The target is UPF0102 protein EDM56_03900.

Target sequence: MKGYSRSQLGQAGEDMAEAYLQEQGYEILARNFRTRHGEIDRIVRQGSTLVFVEVKTRRSLTHGTPTEAITVQKRQKLRQTALAYLQEHGGNGEILRFDVISILLQNAEPPKIEHLQNAF

Starting minibinder sequence: SRREILREFSRRMAALIIEKKTSGKMSREEFGDRAAALVDEYAARSGLSPAHMWVIARRVGERLRQ

In silico complex, binder last:
Amino acid sequence: MKGYSRSQLGQAGEDMAEAYLQEQGYEILARNFRTRHGEIDRIVRQGSTLVFVEVKTRRSLTHGTPTEAITVQKRQKLRQTALAYLQEHGGNGEILRFDVISILLQNAEPPKIEHLQNAF
Amino acid sequence: SRREILREFSRRMAALIIEKKTSGKMSREEFGDRAAALVDEYAARSGLSPAHMWVIARRVGERLRQ
């Protein structure tokens, strides 16, 4: 069972991050947007702000730091992927933002969620 | 309405959280079973996913901590 939890954990975390964003008033524009450069977990909008979201999910605080910084290389790939999204869907002068949502899944307890705006 | 269903869920989840904090007699396992039952019931009644209901439960708990 534990050998399959990482894939299921990631999907559960993404589902919760999406629900959290919807509860905060964001509109979901895309899920798991992929290019040859990388993938963005969620692309959302709030008013005139277009937000590219990376979701980090874990089951235990003992799995390293609670929130890990995104590497320079990862940030570059995410920005390249975001540019590809804009080329496909056109920009309307939106403010761009890159966020991290950190989800700690807890068995039969409400999750702990941190929303780090402008995280990269 | 969904709004009324979610208000009802929020009140019941808040009551459960308060009971766990104040009684000192509710185990983590008992809290988990009762919370999961509320989540499942209100997911069915609201048409929202269980994941979404857990996020609402989280918001309820955060409001109580303020």
């Amino acid at each position: 069972m534990k050998g399959y939890s990482r894939s299921q954990l990631g999907q559960a975390g993404e589902d919760m991050a999406e629900a959290y964003l919807q509860e905060q008033g964001y509109e979901i524009l895309a899920r798991n947007f992929r290019t040859r450069h990388g993938e963005i977990d969620r692309i959302v909008r709030q008013g005139s702000t277009l937000v590219f979201v990376e979701v980090k999910t874990r089951r235990s605080l003992t799995h390293g730091t609670p929130t890990e910084a995104i590497t320079v290389q990862k940030r570059q790939k995410l920005r390249q992927t975001a540019l590809a999204y804009l080329q496909e869907h056109g920009g309307n002068g939106e403010i761009l933002r890159f966020d991290v949502i950190s989800i700690l899944l807890q068995n039969a307890e409400p999750p702990k969620i941190e929303h780090l705006q402008n995280a990269f | 309405s969904r709004r009324e269903i979610l208000r009802e869920f929020s009140r019941r989840m808040a009551a459960l959280i308060i009971e766990k904090k104040t009684s000192g007699k509710m185990s983590r396992e008992e809290f988990g079973d009762r919370a999961a039952a509320l989540v499942d019931e209100y997911a069915a009644r609201s048409g929202l996913s269980p994941a979404h209901m857990w996020v609402i439960a989280r918001r309820v708990g955060e409001r109580l901590r303020q």

All structures and binding changes described here are computed by a model, not measured.

Binder Arg58, in helix 3, lies against target Pro111 and Ile113 and hydrogen-bonds to the Ile113 backbone. What does Arg58Ala do?

Prediction: The variant outperforms the starting design in silico and becomes the baseline, the design on which further mutations are made and judged. Ala58 loses the hydrogen bond but still touches both residues. Elsewhere, binder Ile17 meets target Pro110, and binder Arg28 and Phe31 reach target Ala108. Arg28 gives up a salt bridge with target Glu109, and binder Trp54 leaves Ala108 and Glu109. The small methyl group may let the binder settle more comfortably against this target loop.

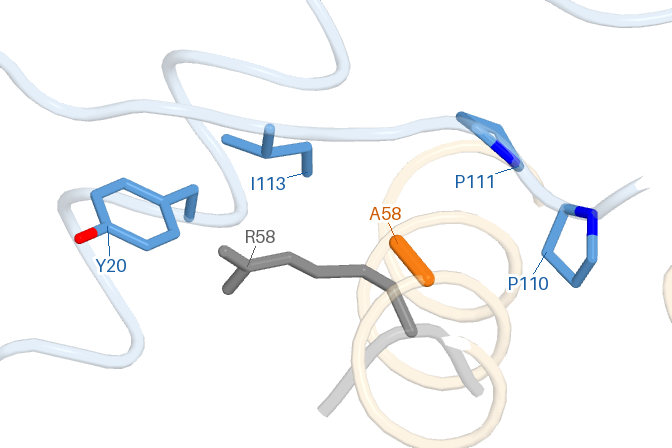
Arg58Ala near target Tyr20, Pro110, Pro111 and Ile113, with the old side chain gray, the new one orange and target residues blue. Each close-up shows one of several predicted models, with close polar atoms joined by dashes; some don't hold up in repeat predictions, and the text doesn't count them.

Further along helix 3, binder Arg65 forms a salt bridge with target Glu109 and touches the like-charged target Lys112. How does Arg65Val fare?

Prediction: It is expected to be a much weaker binder, so the baseline stays. Val65 makes no lasting contact with the target. Any relief from charge repulsion seems to be outweighed by losing a long, polar side chain that suits a helix better than valine does.

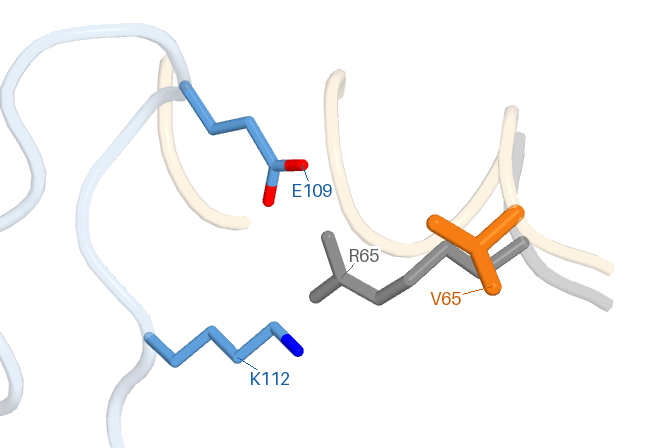
Arg65Val beside target Glu109 and Lys112.

Binder Lys20, in helix 1, only grazes target Ala108. What follows from Lys20Pro?

Prediction: The mutation is predicted to be harmless, but brings no gain and is not kept. Pro20 has no persistent target contact, and binder Arg65 stops resting against target Lys112. Proline often disrupts helices, and the contacts do not explain why it is tolerated here.

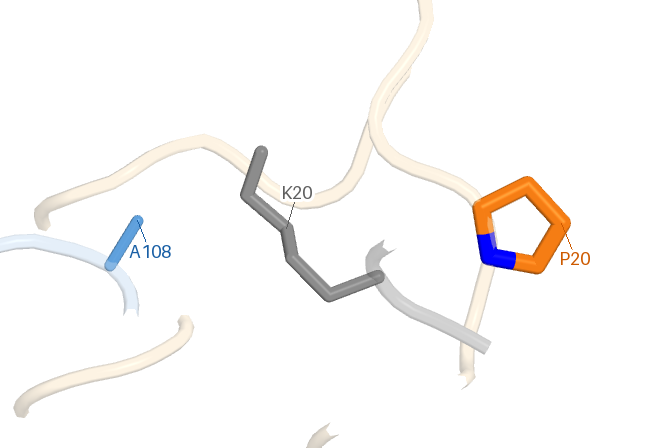
Lys20Pro beside target Ala108.

What if the same binder lysine, at the fringe of target Ala108, becomes aromatic through Lys20Tyr?

Prediction: This variant is far less likely to bind, by the model, and is set aside. It cannot be placed reliably on the target, so there are no new contacts to interpret. A bulky ring may fit poorly at this edge.

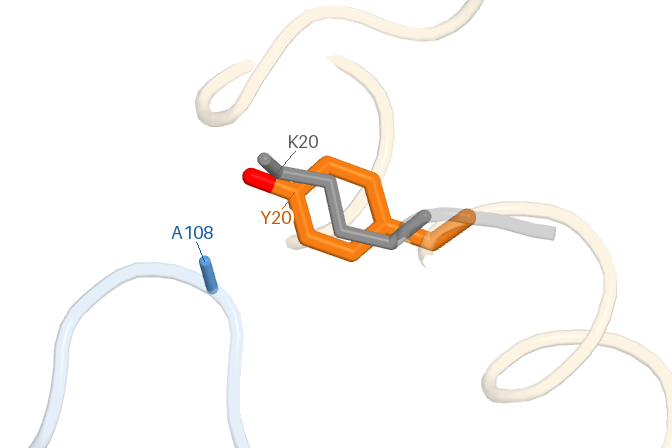
Lys20Tyr with target Ala108.

Binder Val55, in helix 3, nestles among target Met16, Ala19, Tyr20 and Ile113. How does Val55Thr compare?

Prediction: It underperforms badly in silico, with no dependable binding arrangement, and valine stays. Threonine has nearly the same shape but swaps a methyl for a hydroxyl, which is probably costly to bury in this hydrophobic patch.

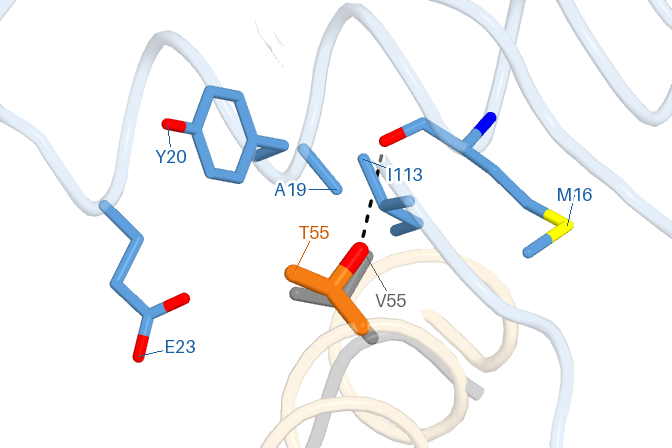
Val55Thr among target Met16, Ala19, Tyr20, Glu23 and Ile113.

Binder Arg59, in helix 3, makes a salt bridge with target Glu23. What happens when Arg59Glu reverses its charge?

Prediction: The variant is about as likely to bind as the baseline, by the model, and is not carried forward. Glu59 loses the bridge and just brushes target Gln24, while binder Glu29 picks up a contact with target Lys2. The bridge may contribute little, or the new contact may offset its loss.

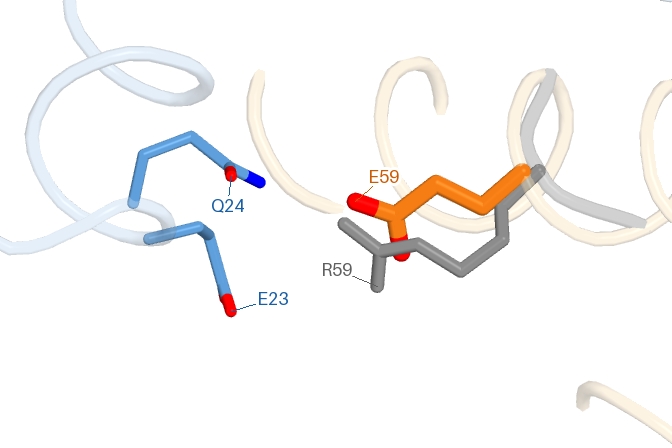
Arg59Glu near target Glu23 and Gln24.

Binder Ala58 rests against target Pro111 and Ile113. What is the effect of a larger, branched side chain, as in Ala58Ile?

Prediction: The result is expected to be a weaker binder, and alanine remains. The binder docks differently, with Ile58 against target Arg79, Ala82, Leu83 and Phe98. These contacts lie on another part of the target, which suggests that isoleucine is hard to accommodate at the original site.

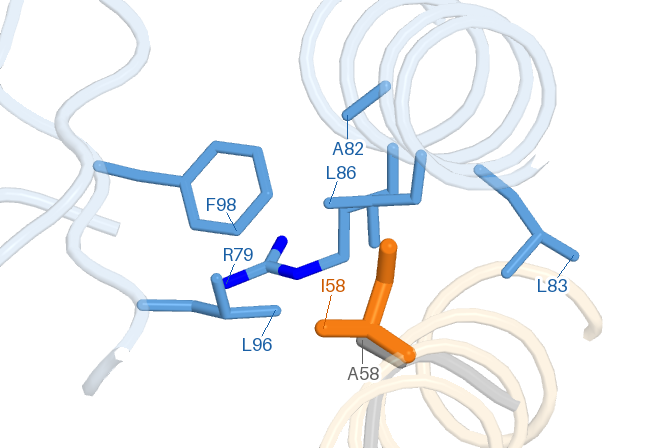
Ala58Ile with target Arg79, Ala82, Leu83 and Phe98, the previous binder laid onto the variant's pose.

Back in helix 1, binder Lys20 has only its glancing contact with target Ala108. What does Lys20Leu bring?

Prediction: The mutation is predicted to be very harmful and is dropped. Leu20 skims Ala108 much as lysine does, and binder Trp54 loses a contact with target Met1. Such small changes do not readily explain so large an effect. Since proline is tolerated, the missing positive charge is unlikely to be the whole cause.

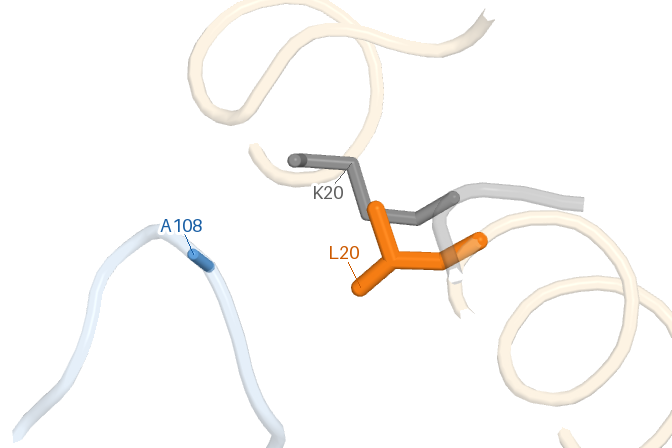
Lys20Leu next to target Ala108.

Val55Leu adds a carbon to the binder side chain that meets target Met16, Ala19, Tyr20 and Ile113. How does the design respond?

Prediction: By the model, it is much less likely to bind, and the baseline holds. No convincing complex emerges. Leucine is hydrophobic too, but it is longer and branches farther from the backbone, so this patch appears to select for shape as well as chemistry.

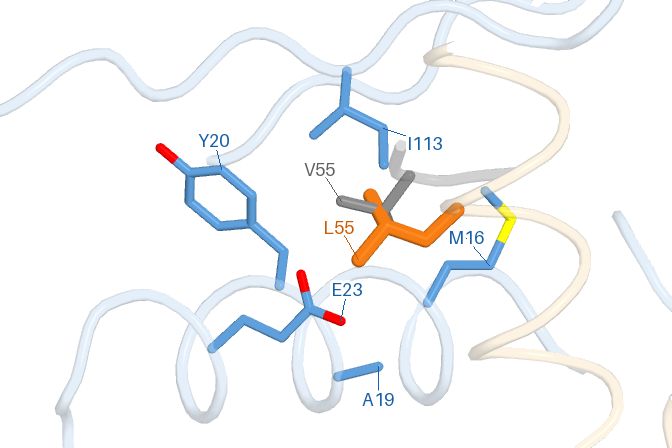
Val55Leu with target Met16, Ala19, Tyr20, Glu23 and Ile113.

What comes of Ala58Leu, which replaces the binder's methyl group facing target Pro111 and Ile113?

Prediction: The variant underperforms by a wide margin in silico and is discarded. Its position on the target is uncertain. Although leucine matches these nonpolar neighbors chemically, its bulk probably holds helix 3 away from them.

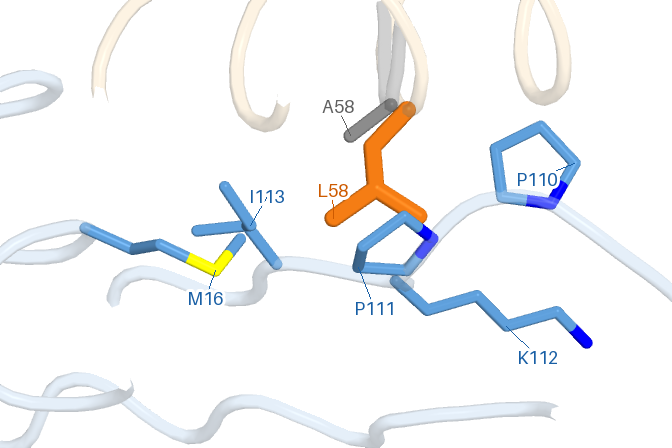
Ala58Leu laid onto the baseline's pose, with target Met16, Pro110, Pro111, Lys112 and Ile113.

Binder Gly32, in helix 2, makes only faint contact with target Asn107. What changes with Gly32Asn?

Prediction: This variant is expected to be a stronger binder and becomes the baseline, retaining Arg58Ala. Asn32 hydrogen-bonds to target Asn107 and to the backbone of target Ala108, while binder Arg65 loses its salt bridge with target Glu109. An amide can both donate and accept hydrogen bonds, and it likely helps by reaching polar groups on the loop that glycine cannot.

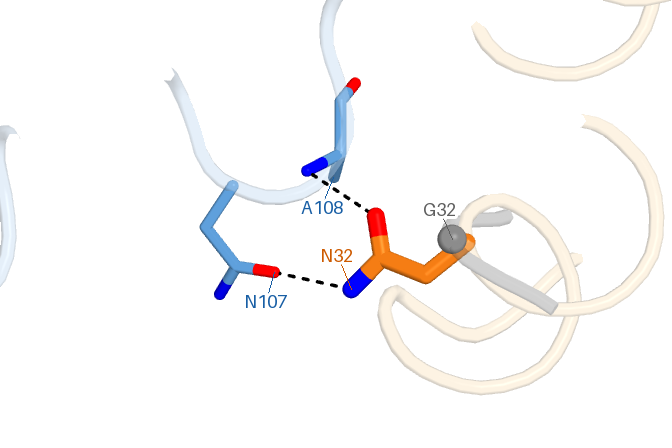
Gly32Asn beside target Asn107 and Ala108.

In this baseline, binder Ala58 still contacts target Pro111 and Ile113. How does Ala58Lys perform?

Prediction: The mutation is predicted to be strongly harmful and is not adopted. The model finds no trustworthy placement for the binder. Lysine presumably brings too much length, along with a charge, to a close nonpolar contact.

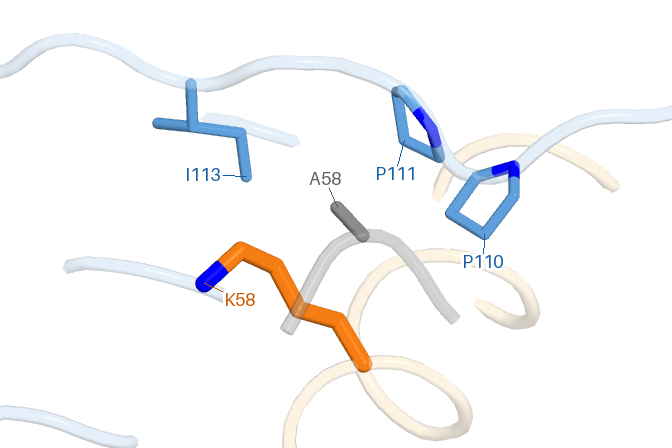
Ala58Lys near target Pro110, Pro111 and Ile113.

Binder Trp54, in helix 3, lies against target Met1, Met16 and Pro111. Where does Trp54Arg leave the design?

Prediction: It is far less likely to bind, by the model, so tryptophan stays. No well-defined complex is obtained. A flexible, charged arginine is probably a poor substitute for a broad ring system covering methionine and proline side chains.

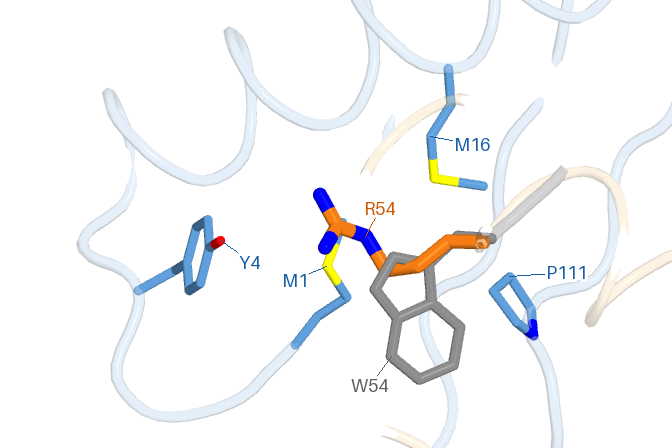
Trp54Arg laid onto the baseline's pose, with target Met1, Tyr4, Met16 and Pro111.

Ala58Phe puts an aromatic ring where the binder's alanine touches target Pro111 and Ile113. What is the result?

Prediction: A much weaker binder is expected, and the baseline is unchanged. The variant has no reliable docking position. Aromatic rings often stack well on proline, but the variants at position 58 together suggest that there is too little room.

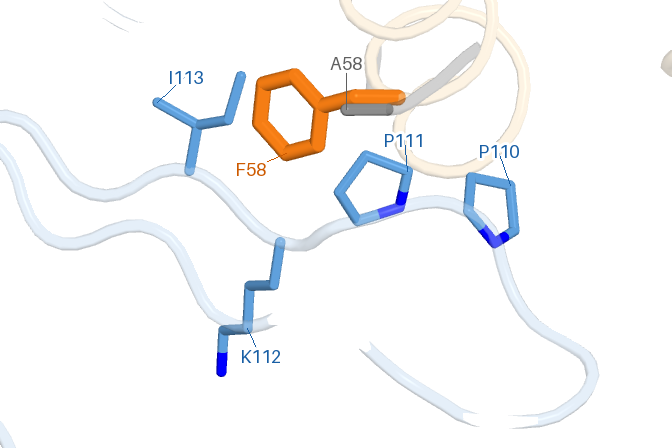
Ala58Phe with target Pro110, Pro111, Lys112 and Ile113.

Binder Arg28, in helix 2, leans on target Asn107 and Ala108 and hydrogen-bonds to the Asn107 backbone. What does Arg28Gln do?

Prediction: It underperforms severely in silico and is left behind. Gln28 still touches Asn107 but lacks the backbone hydrogen bond and the Ala108 contact. Binder Asn32 also loses its hydrogen bond to Asn107, so part of the cost may come from disturbing this neighbor one helical turn away.

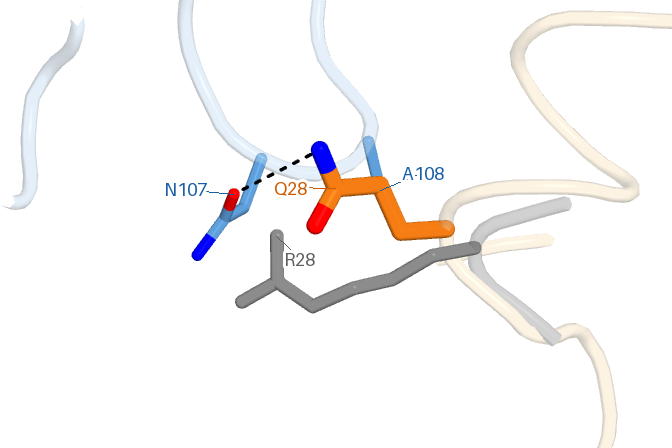
Arg28Gln with target Asn107 and Ala108, the previous binder laid onto the variant's pose.

Binder Arg65 now only brushes target Lys112. How does Arg65Lys, which keeps the positive charge, compare?

Prediction: The swap is predicted to be harmless, with no clear benefit, and the baseline keeps arginine. Lys65 makes a marginal contact with target Glu109. Taken with the valine variant, this suggests that a long, positively charged, helix-friendly residue suits the position even without a firm salt bridge.

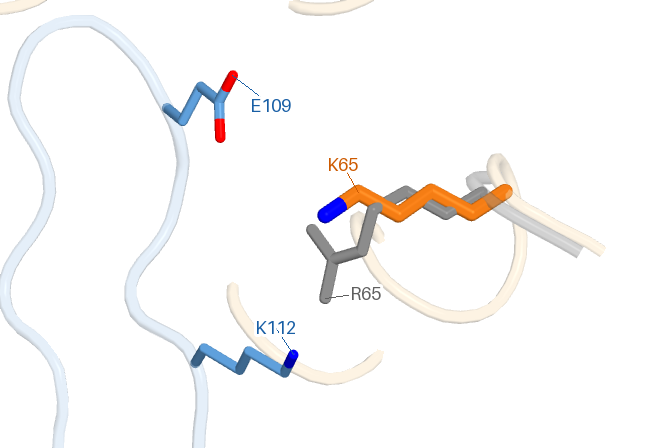
Arg65Lys near target Glu109 and Lys112.

Arg28Gly removes the binder side chain that contacts target Asn107 and Ala108 and hydrogen-bonds to the Asn107 backbone. How does this variant fare?

Prediction: The mutation is predicted to be helpful and joins the baseline. Gly28 hardly reaches Ala108, so its contacts do not explain the gain. One possibility is that having no side chain leaves the target loop free to sit against binder Asn32, whereas glutamine interferes with that pairing.

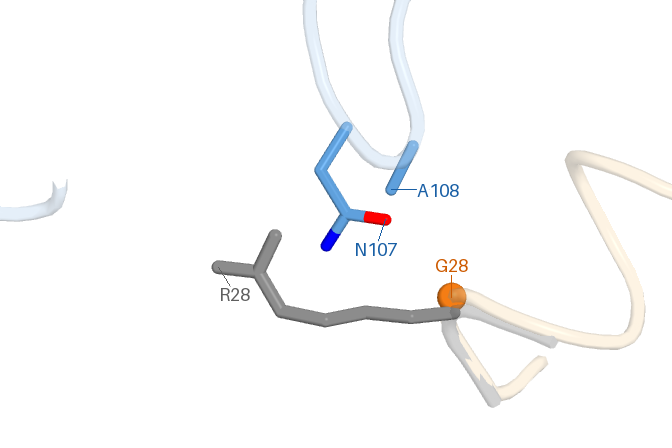
Arg28Gly beside target Asn107 and Ala108.

Binder His52, in helix 3, sits against target Ala19 and Glu23 and hydrogen-bonds to that glutamate. What follows from His52Thr?

Prediction: The variant is less likely to bind, by the model, and histidine is retained. Thr52 only grazes the two residues, and the hydrogen bond is gone. Threonine can donate such a bond, but it seems too short to do so here.

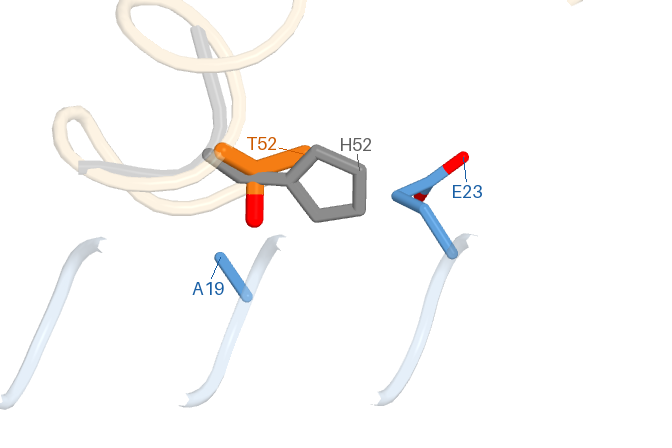
His52Thr next to target Ala19 and Glu23.

Binder Val55 remains surrounded by target Met16, Ala19, Tyr20 and Ile113. What about Val55Ile, which keeps valine's branching and adds one carbon?

Prediction: It is expected to be a far weaker binder and is not kept. Ile55 touches the same four residues, so contact partners alone do not account for the drop. As with leucine, the added volume may strain an already snug fit.

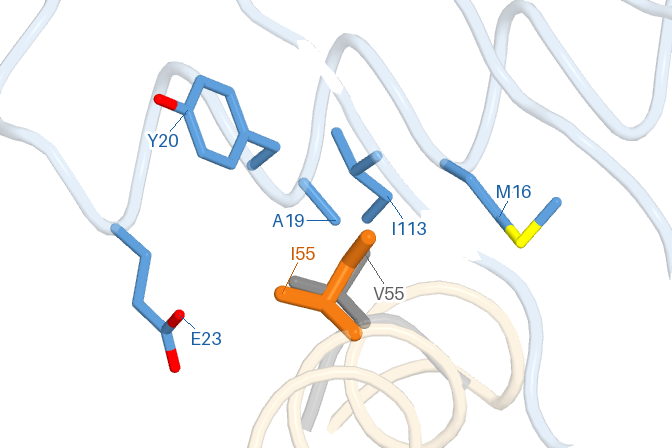
Val55Ile among target Met16, Ala19, Tyr20, Glu23 and Ile113.

The best design of the series carries Arg28Gly, Gly32Asn and Arg58Ala. It far outperforms the starting design in silico, and its interface is predicted with confidence.

Final sequence: SRREILREFSRRMAALIIEKKTSGKMSGEEFNDRAAALVDEYAARSGLSPAHMWVIAARVGERLRQ

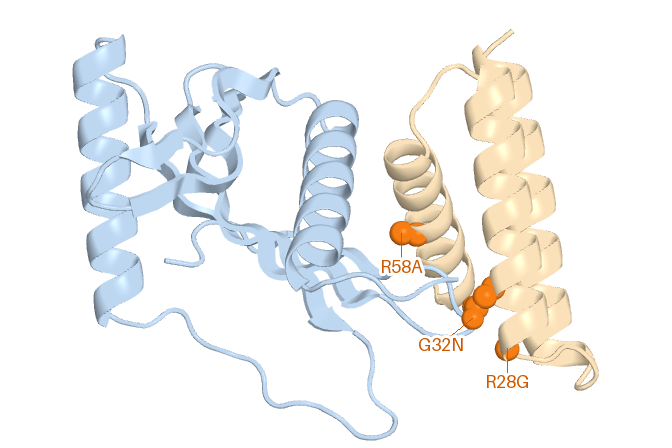
The whole final complex, with the target pale blue, the binder pale orange and the side chains that differ from the start as orange spheres.

Against this target, the predictions favor a closely fitting nonpolar face on binder helix 3. They prefer tryptophan at 54 against target Met16 and Pro111, valine at 55 among target Met16, Ala19, Tyr20 and Ile113, and a small alanine at 58 against target Pro111 and Ile113. Beside this core, they favor polar side chains that reach hydrogen-bond partners: binder His52 for target Glu23, and binder Asn32 for target Asn107 and the Ala108 backbone. Glycine is the best of the residues tried at binder position 28.

Binder Ile17 and Phe31 also contact the target loop around Pro110, and binder Ala51 meets target Asp15 and Met16, though no variant tests them. The salt bridge from binder Arg59 appears dispensable, and either arginine or lysine serves at 65.

In the binder, the predictions argue against bulk at 58, a polar or larger side chain at 55, arginine at 54 and threonine at 52. They also disfavor glutamine at 28, valine at 65, and leucine or tyrosine at 20, a reminder that even a position with little target contact can matter.